Substitutions in a minibinder against a HEPN domain protein

The target was a HEPN domain-containing protein from unclassified Anaerolineae.

Target sequence: MINIEKHVAYWRDTATKDLQFAERLINRDQEIAYGLFFVHLSLEKAIKAHVCKQTKQIPPRIHNLLALAKLGEVGLSQEQRDYCTKMNLYNIEGRYPDMYFPQPSLEKAQEYLATAKEMITWLLNQL

Starting binder sequence: MLTEEEKKELEKKEAELEAEIKAKIKEAFEKYAKGGSIFGLLEAIRVATDIIDEALEDPEFDNLDGLEDMLDDAKEEFLEKAVKIRKKQ

The predicted pose of the binder on its target:
């Protein structure tokens, strides 16, 4: 009953917007942990597009990238799984008011951002 | 084929649903970001994202642009506050 193509487009487009926002935070403003929150959010949305397409249903409220990738039957390499495990640390749900995020160097955050760009491109091209 | 009256009733239902979802998003920001903390604003963004995602379950709901505009405004407000805190350090 849901419009799969419309919902997949929603997830794709908002993932792209959040990645652009994350890039501004990391590269322009050097707000590393906050930017990585949006990197995680962008990855989550890109994978939710696959979940929606695969299951023909709205993705569940799950923020773990590996769990979502399993539901969407996204065949992640071990390197991609290791990367998603690291990025799961930047999901903010329930981490208020104290900050619990790791604070990597700017150089490391830029590596995470570059990896996210590659992975999101790979994810979205398969839709 | 829908009659003109049926089309008007469907539009009314869509507007009521949109208003309900917008109210939930606004309530999330009042709850989590009211104190002006950066992490409260991020939590509100997380919660608002989940609310919008769940609204997609209603196949009759079609007005995502207005909801995304609210979220875009919140993200820009977050950026402004984050820059202020960095300048203080």
């Amino acid at each position: 009953m849901i419009n799969i193509e419309k919902h997949v487009a929603y997830w794709r487009d908002t993932a792209t917007k959040d990645l652009q926002f994350a890039e501004r935070l990391i590269n322009r403003d050097q707000e590393i942990a906050y930017g990585l929150f949006f990197v995680h959010l962008s990855l989550e949305k890109a994978i939710k597009a696959h979940v929606c397409k695969q299951t023909k249903q709205i993705p569940p409220r799950i923020h773990n990238l590996l769990a979502l990738a399993k539901l969407g039957e996204v065949g992640l390499s071990q390197e991609q799984r290791d990367y998603c495990t690291k990025m799961n640390l930047y999901n903010i749900e329930g981490r208020y008011p104290d900050m619990y995020f790791p604070q990597p160097s700017l150089e490391k955050a830029q590596e995470y951002l570059a990896t996210a760009k590659e992975m999101i491109t790979w994810l979205l091209n398969q839709l | 084929m829908l009659t003109e009256e049926e089309k008007k009733e469907l539009e009314k239902k869509e507007a009521e649903l949109e208003a309900e979802i917008k109210a939930k998003i606004k309530e999330a920001f009042e709850k989590y970001a009211k104190g002006g903390s950066i992490f409260g604003l991020l939590e509100a963004i997380r919660v608002a994202t989940d609310i919008i995602d769940e609204a997609l379950e209603d196949p009759e709901f079609d007005n995502l642009d207005g909801l995304e505009d609210m979220l875009d405004d919140a993200k820009e407000e977050f950026l402004e506050k984050a820059v202020k805190i960095r300048k203080k350090q």

All structures and binding outcomes described here were computed, and none was measured in an experiment.

The first mutant carried I38P, in the binder's second helix, where isoleucine rested against target Y34. It was predicted to bind about as well as the starting design, which stayed the current lead. Proline still touched Y34, suggesting that this contact did not need a large side chain.

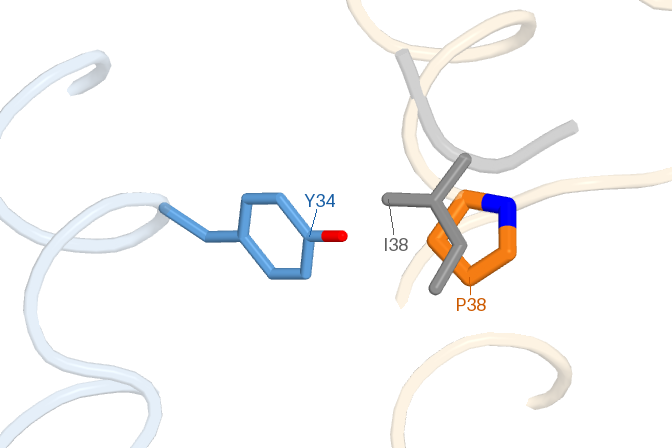
I38P beside target Y34, with the old side chain in gray, the new one in orange and target residues in blue. These views use one predicted model apiece and draw its polar contacts as dashes; the text goes by what most predictions agree on, which may be fewer bonds.

Next door, F39Y added a hydroxyl to a ring that only grazed target I92, Y96, P97 and M99. This was predicted to improve binding greatly, and the mutant became the current lead. Tyrosine settled against the target loop at I92, R95, Y96 and P97, where its polar tip may have suited the exposed backbone.

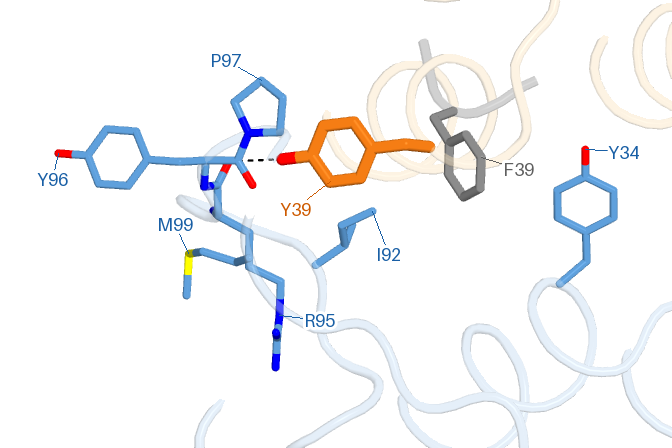
F39Y with target Y34, I92, R95, Y96, P97 and M99.

R46L and D50V made two second-helix positions hydrophobic. The arginine had formed a salt bridge with target E44 and touched F37, H63, I92 and E93, while the aspartate lay near E93. The pair was expected to reduce affinity sharply. The binder shifted, with leucine against target Y34, F37, F38 and I92 and valine hardly reaching I92. Losing the salt bridge may have mattered, though neither substitution was tested alone.

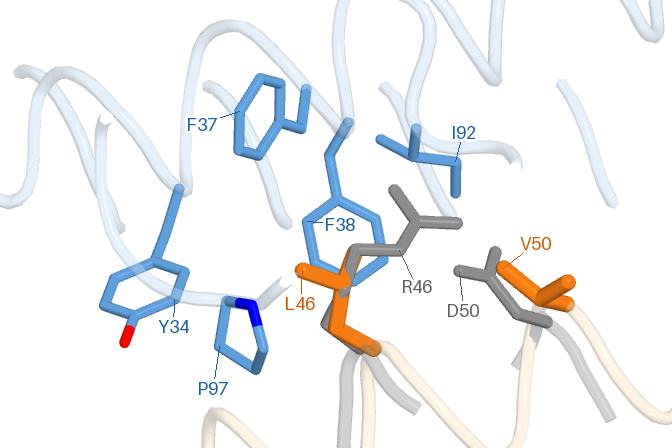
R46L and D50V with target Y34, F37, F38, I92 and P97, the old binder overlaid on the new pose.

Further along that helix, I52M replaced a residue that just brushed target Y10. The mutant was far inferior by the score. Methionine made fuller contact with Y10, but binder I45 lost target F37 and binder L64 lost K6. The longer side chain perhaps disturbed the seating of its neighbors.

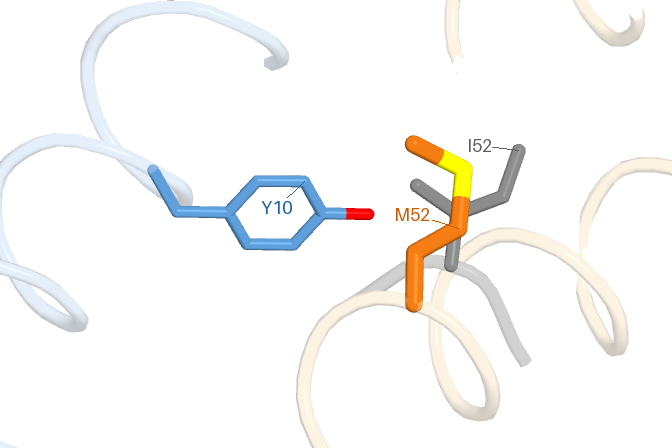
I52M beside target Y10, the old binder overlaid on the new pose.

In the third helix, K75A was combined with L79I. Both original residues touched target F21, and the lysine also contacted F38 and paired with D18. Predicted binding was essentially unchanged, and neither substitution was kept. Alanine retained F21 and F38, while isoleucine met L25 and Y34. The D18 salt bridge seemed dispensable, at least in this combination.

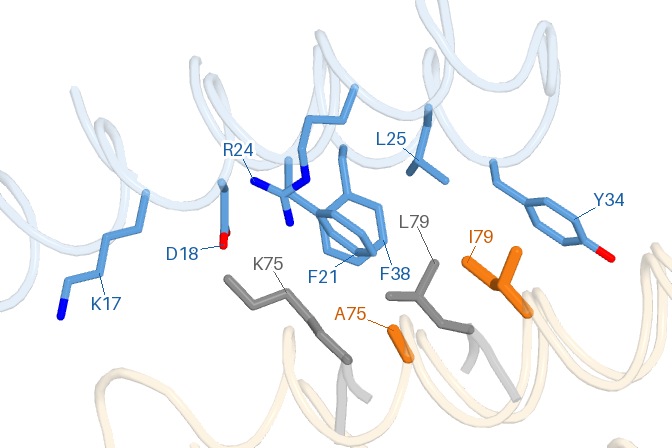
K75A and L79I with target D18, F21, L25, Y34 and F38.

Another mutant joined second-helix E57M, at a salt bridge to target R61, with L79E, at the leucine on target F21. It came out level with the current lead by the score. Methionine lay against target I58 and R61. The new glutamate kept F21 and paired with R24 and R28, although it also approached the acidic D29. Gains and losses may have cancelled.

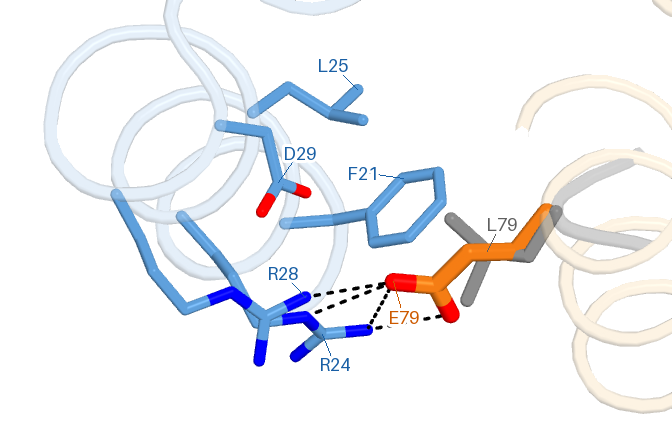
L79E with target F21, R24, L25, R28 and D29.

A82F enlarged a third-helix alanine that sat against target Y34. A large drop in affinity was predicted. The phenylalanine found no stable contact with the target, probably because the ring could not fit where the methyl group had been.

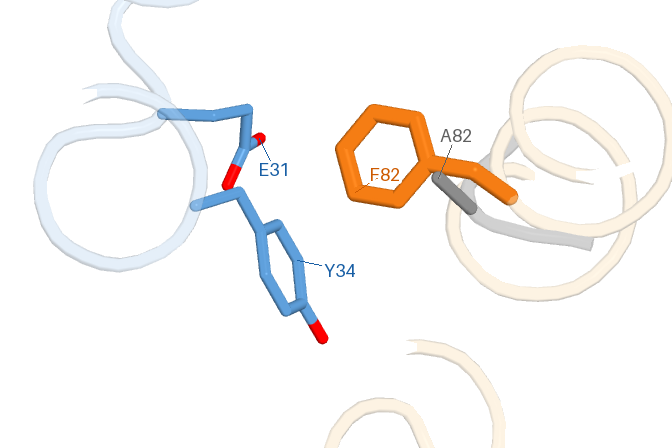
A82F with target E31 and Y34.

R46H came with I85F. Binder R46 paired with target E44 and touched F37, H63, I92 and E93, whereas I85, in the third helix, only skimmed Y34. This mutant was predicted to bind much worse. Histidine kept F37 and H63 but lost the rest, and phenylalanine made no lasting contact. Both mutants lacking R46 had now fared badly, hinting that its reach and charge mattered, though each carried another substitution.

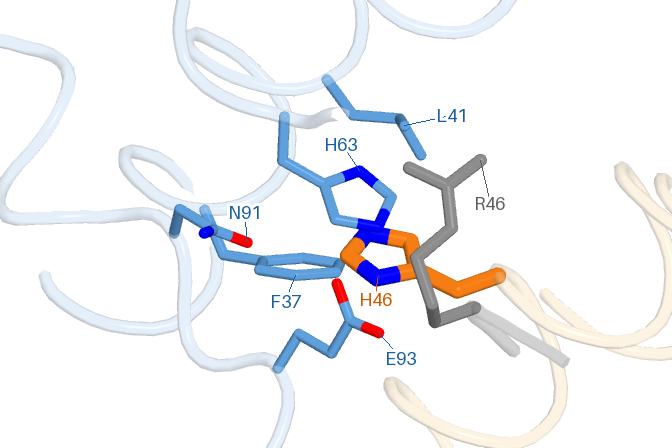
R46H with target F37, L41, H63, N91 and E93, the old binder overlaid on the new pose.

Y39K exchanged the tyrosine lying along target I92, R95, Y96 and P97 for lysine. Little change in affinity was expected, and tyrosine stayed. Lysine contacted only Y96, so broad aromatic packing was apparently optional. A polar end, which tyrosine and lysine share and phenylalanine lacks, may have been the useful feature.

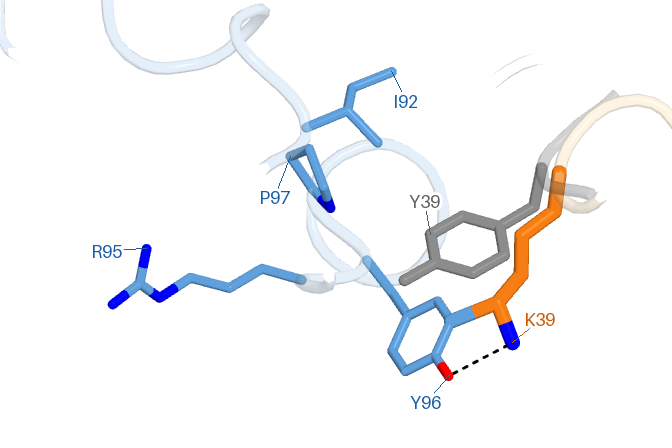
Y39K with target I92, R95, Y96 and P97.

I38L and Y39M then altered both the isoleucine on target Y34 and the tyrosine on that loop. Together they were predicted to impair binding. Leucine kept Y34, while methionine touched I92 and F101 but gave up R95, Y96 and P97. This fitted a preference for a polar tip at binder position 39, although leucine could have contributed.

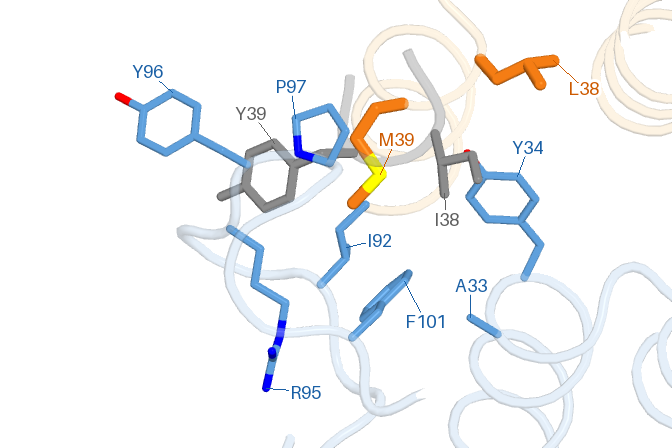
Y39M and I38L with target Y34, I92, R95, Y96, P97 and F101.

E43L and E68K replaced two binder glutamates. E43, in the second helix, scarcely met target I92. E68, in the third, touched target Y10 and T14 and paired with K17, but also lay near the acidic D13. The mutant was superior by the score and became the current lead, carrying both substitutions forward with F39Y. Leucine remained marginal to the interface, while lysine kept Y10 and formed a salt bridge with D13. Turning that repulsion into attraction was a plausible cause, but the two effects were not separated.

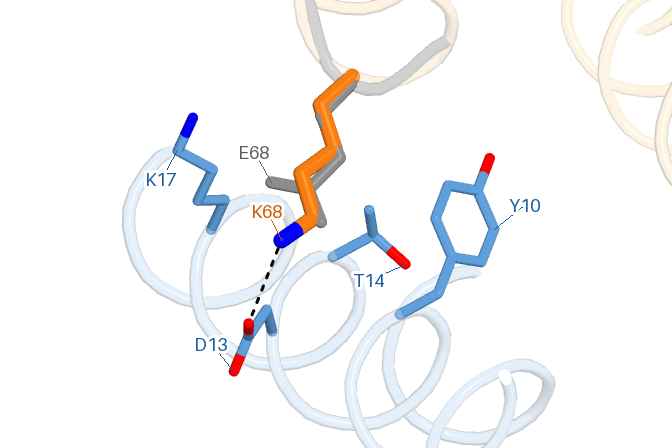
E68K with target Y10, D13, T14 and K17.

D53N removed the charge from a second-helix residue that touched target W11 and R61 and paired with K48, close to the acidic E44. Binding was predicted to stay about the same, and aspartate was retained. Asparagine kept W11 and hydrogen-bonded to Y10. Relief from E44 may have offset the lost salt bridge.

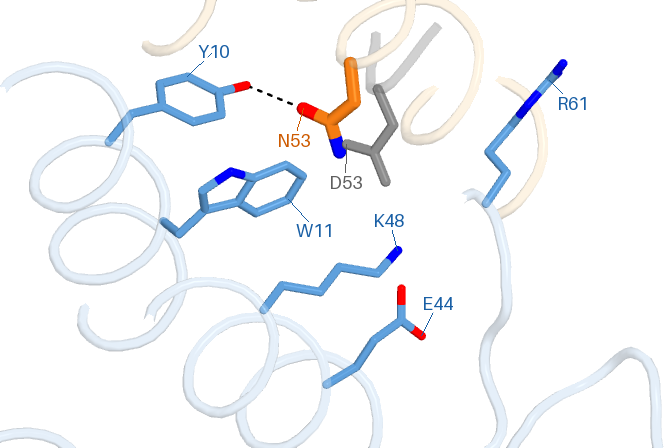
D53N with target Y10, W11, E44, K48 and R61.

L67F put a ring on the third helix where leucine had only fleeting contact with target Y10. The score hardly moved, so the current lead stood. Phenylalanine did rest against Y10, but the added contact brought no evident benefit.

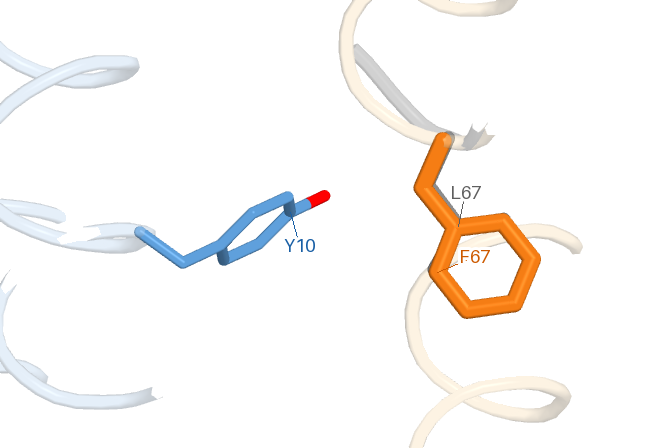
L67F beside target Y10.

D53V was paired with L64M, changing the aspartate among target W11, K48 and R61 and a third-helix leucine nestled against target K6, H7 and Y10. The combination was expected to reduce affinity. Valine held only W11, and methionine loosened from all three of leucine's partners. Since D53N had been tolerated, the lost charge alone seemed an unlikely cause. Weaker packing at position 64 or lost polarity at 53 could have been responsible.

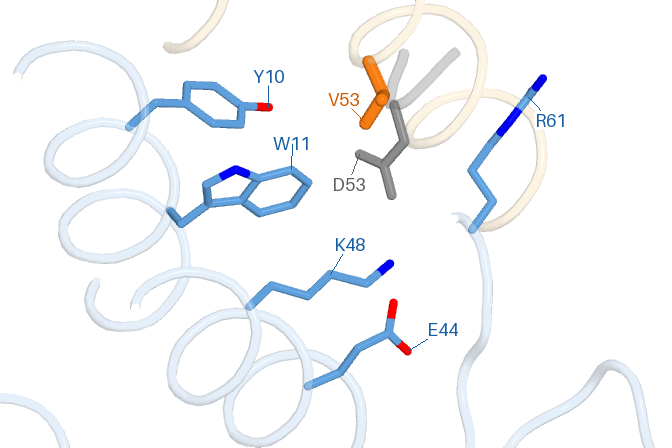
D53V with target Y10, W11, E44, K48 and R61.

I45D and F78Y changed residues on the binder's second and third helices that faced an aromatic patch. I45 touched target F37 and F38, and F78 touched F21, Y34 and F38. The mutant was predicted to bind far worse. The pose moved, leaving aspartate paired with target K45 but near D18, and tyrosine without a steady partner. Polar groups probably suited this hydrophobic surface poorly, though either substitution might have dominated.

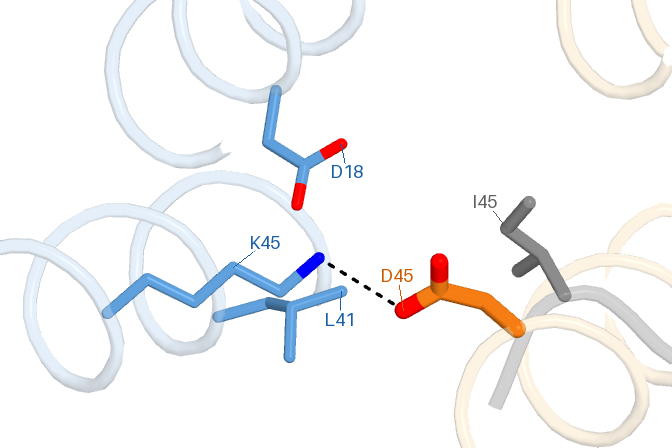
I45D with target D18, L41 and K45, the old binder overlaid on the new pose.

I38H returned to the binder isoleucine on target Y34. It was predicted to make no real difference to binding and was not kept. Histidine both touched and hydrogen-bonded to Y34, while binder L41 lost its contact with that ring, possibly an even trade.

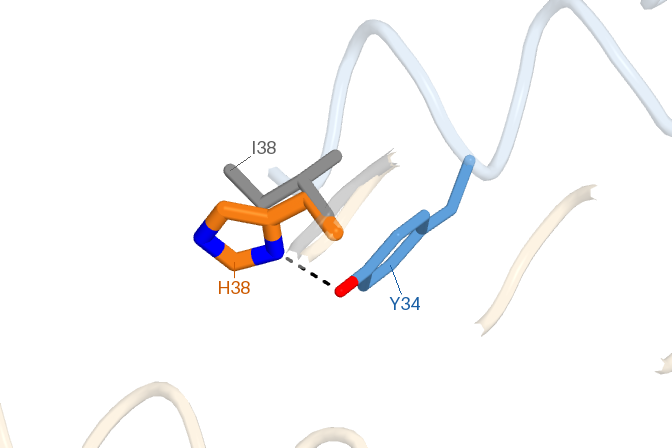
I38H beside target Y34.

L64N placed a small amide where binder leucine fitted against target K6, H7 and Y10. It was predicted to impair binding severely. The complex could not be modelled with confidence, so the new contacts were unknown. The leucine's nonpolar bulk had probably helped anchor this end of the interface.

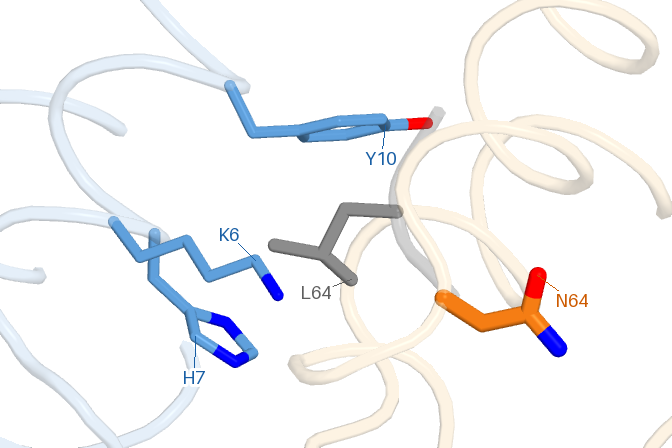
L64N with target K6, H7 and Y10, the mutant overlaid on the earlier design's pose.

I38V and E54W changed second-helix residues that touched target Y34 and R61, respectively. The mutant was comparable to the current lead by the score and did not replace it. Each new side chain kept the same partner, suggesting that both sites were permissive.

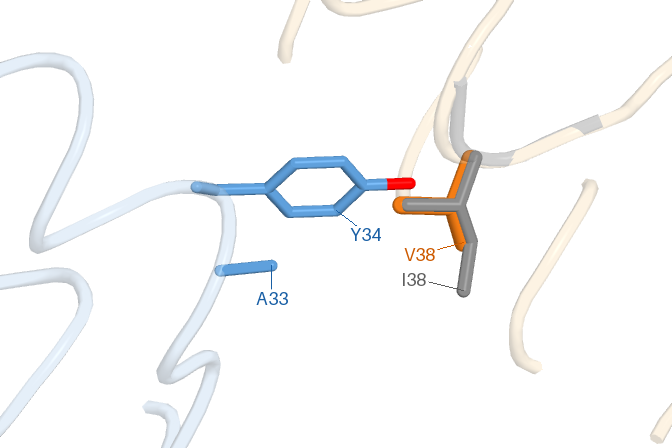
I38V with target A33 and Y34.

L56F was combined with D72W. The second-helix leucine sat among target H7, Y10, W11 and I58, and the third-helix aspartate formed a salt bridge with target K17. Affinity was expected to fall steeply. Phenylalanine retained only Y10, while tryptophan lay across T14, K17 and F21 without the charge pairing. Either ring may have been too bulky for its site.

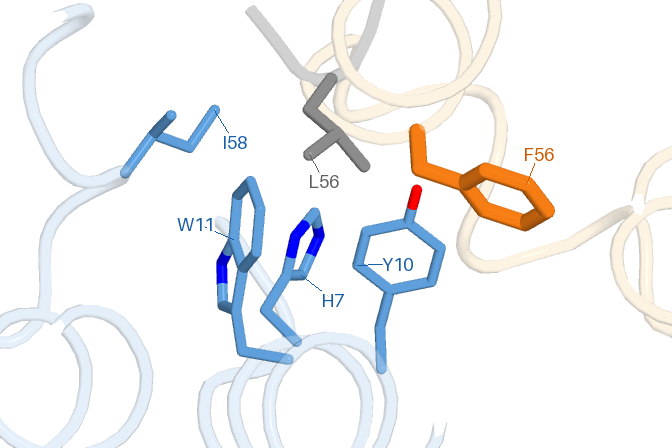
L56F with target H7, Y10, W11 and I58.

The best design overall carried F39Y, E43L and E68K. It had a confidently modelled interface and was predicted to bind far better than the starting design.

Final binder sequence: MLTEEEKKELEKKEAELEAEIKAKIKEAFEKYAKGGSIYGLLLAIRVATDIIDEALEDPEFDNLDGLKDMLDDAKEEFLEKAVKIRKKQ

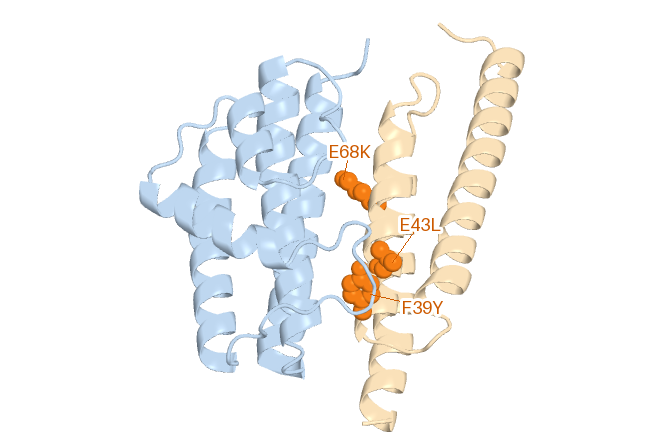
The final complex, with the target in pale blue, the binder in pale orange and side chains that differ from the start as orange spheres.

For this target, the predictions favored a closely fitted hydrophobic interface. Binder L42, I45 and F78 covered the aromatic patch of target F21, Y34, F37 and F38, with a small alanine at 82 beside Y34. Binder L56 and L64 held the region around target H7 and Y10, and isoleucine was preferred to methionine at 52.

Among polar contacts, the predictions favored tyrosine or lysine at binder position 39, facing the target's Y96 loop. They also supported arginine at 46 reaching target E44 and lysine at 68, alongside leucine at 43, facing target D13, although that evidence came from double substitutions. Binder positions 38, 54, 57, 67, 75 and 79 tolerated change, and 53 accepted aspartate or asparagine. The changes to avoid were extra bulk at 52 or 82, a small polar residue at 64 and, less certainly, polar groups at 45 and 78 or large rings at 56 and 72.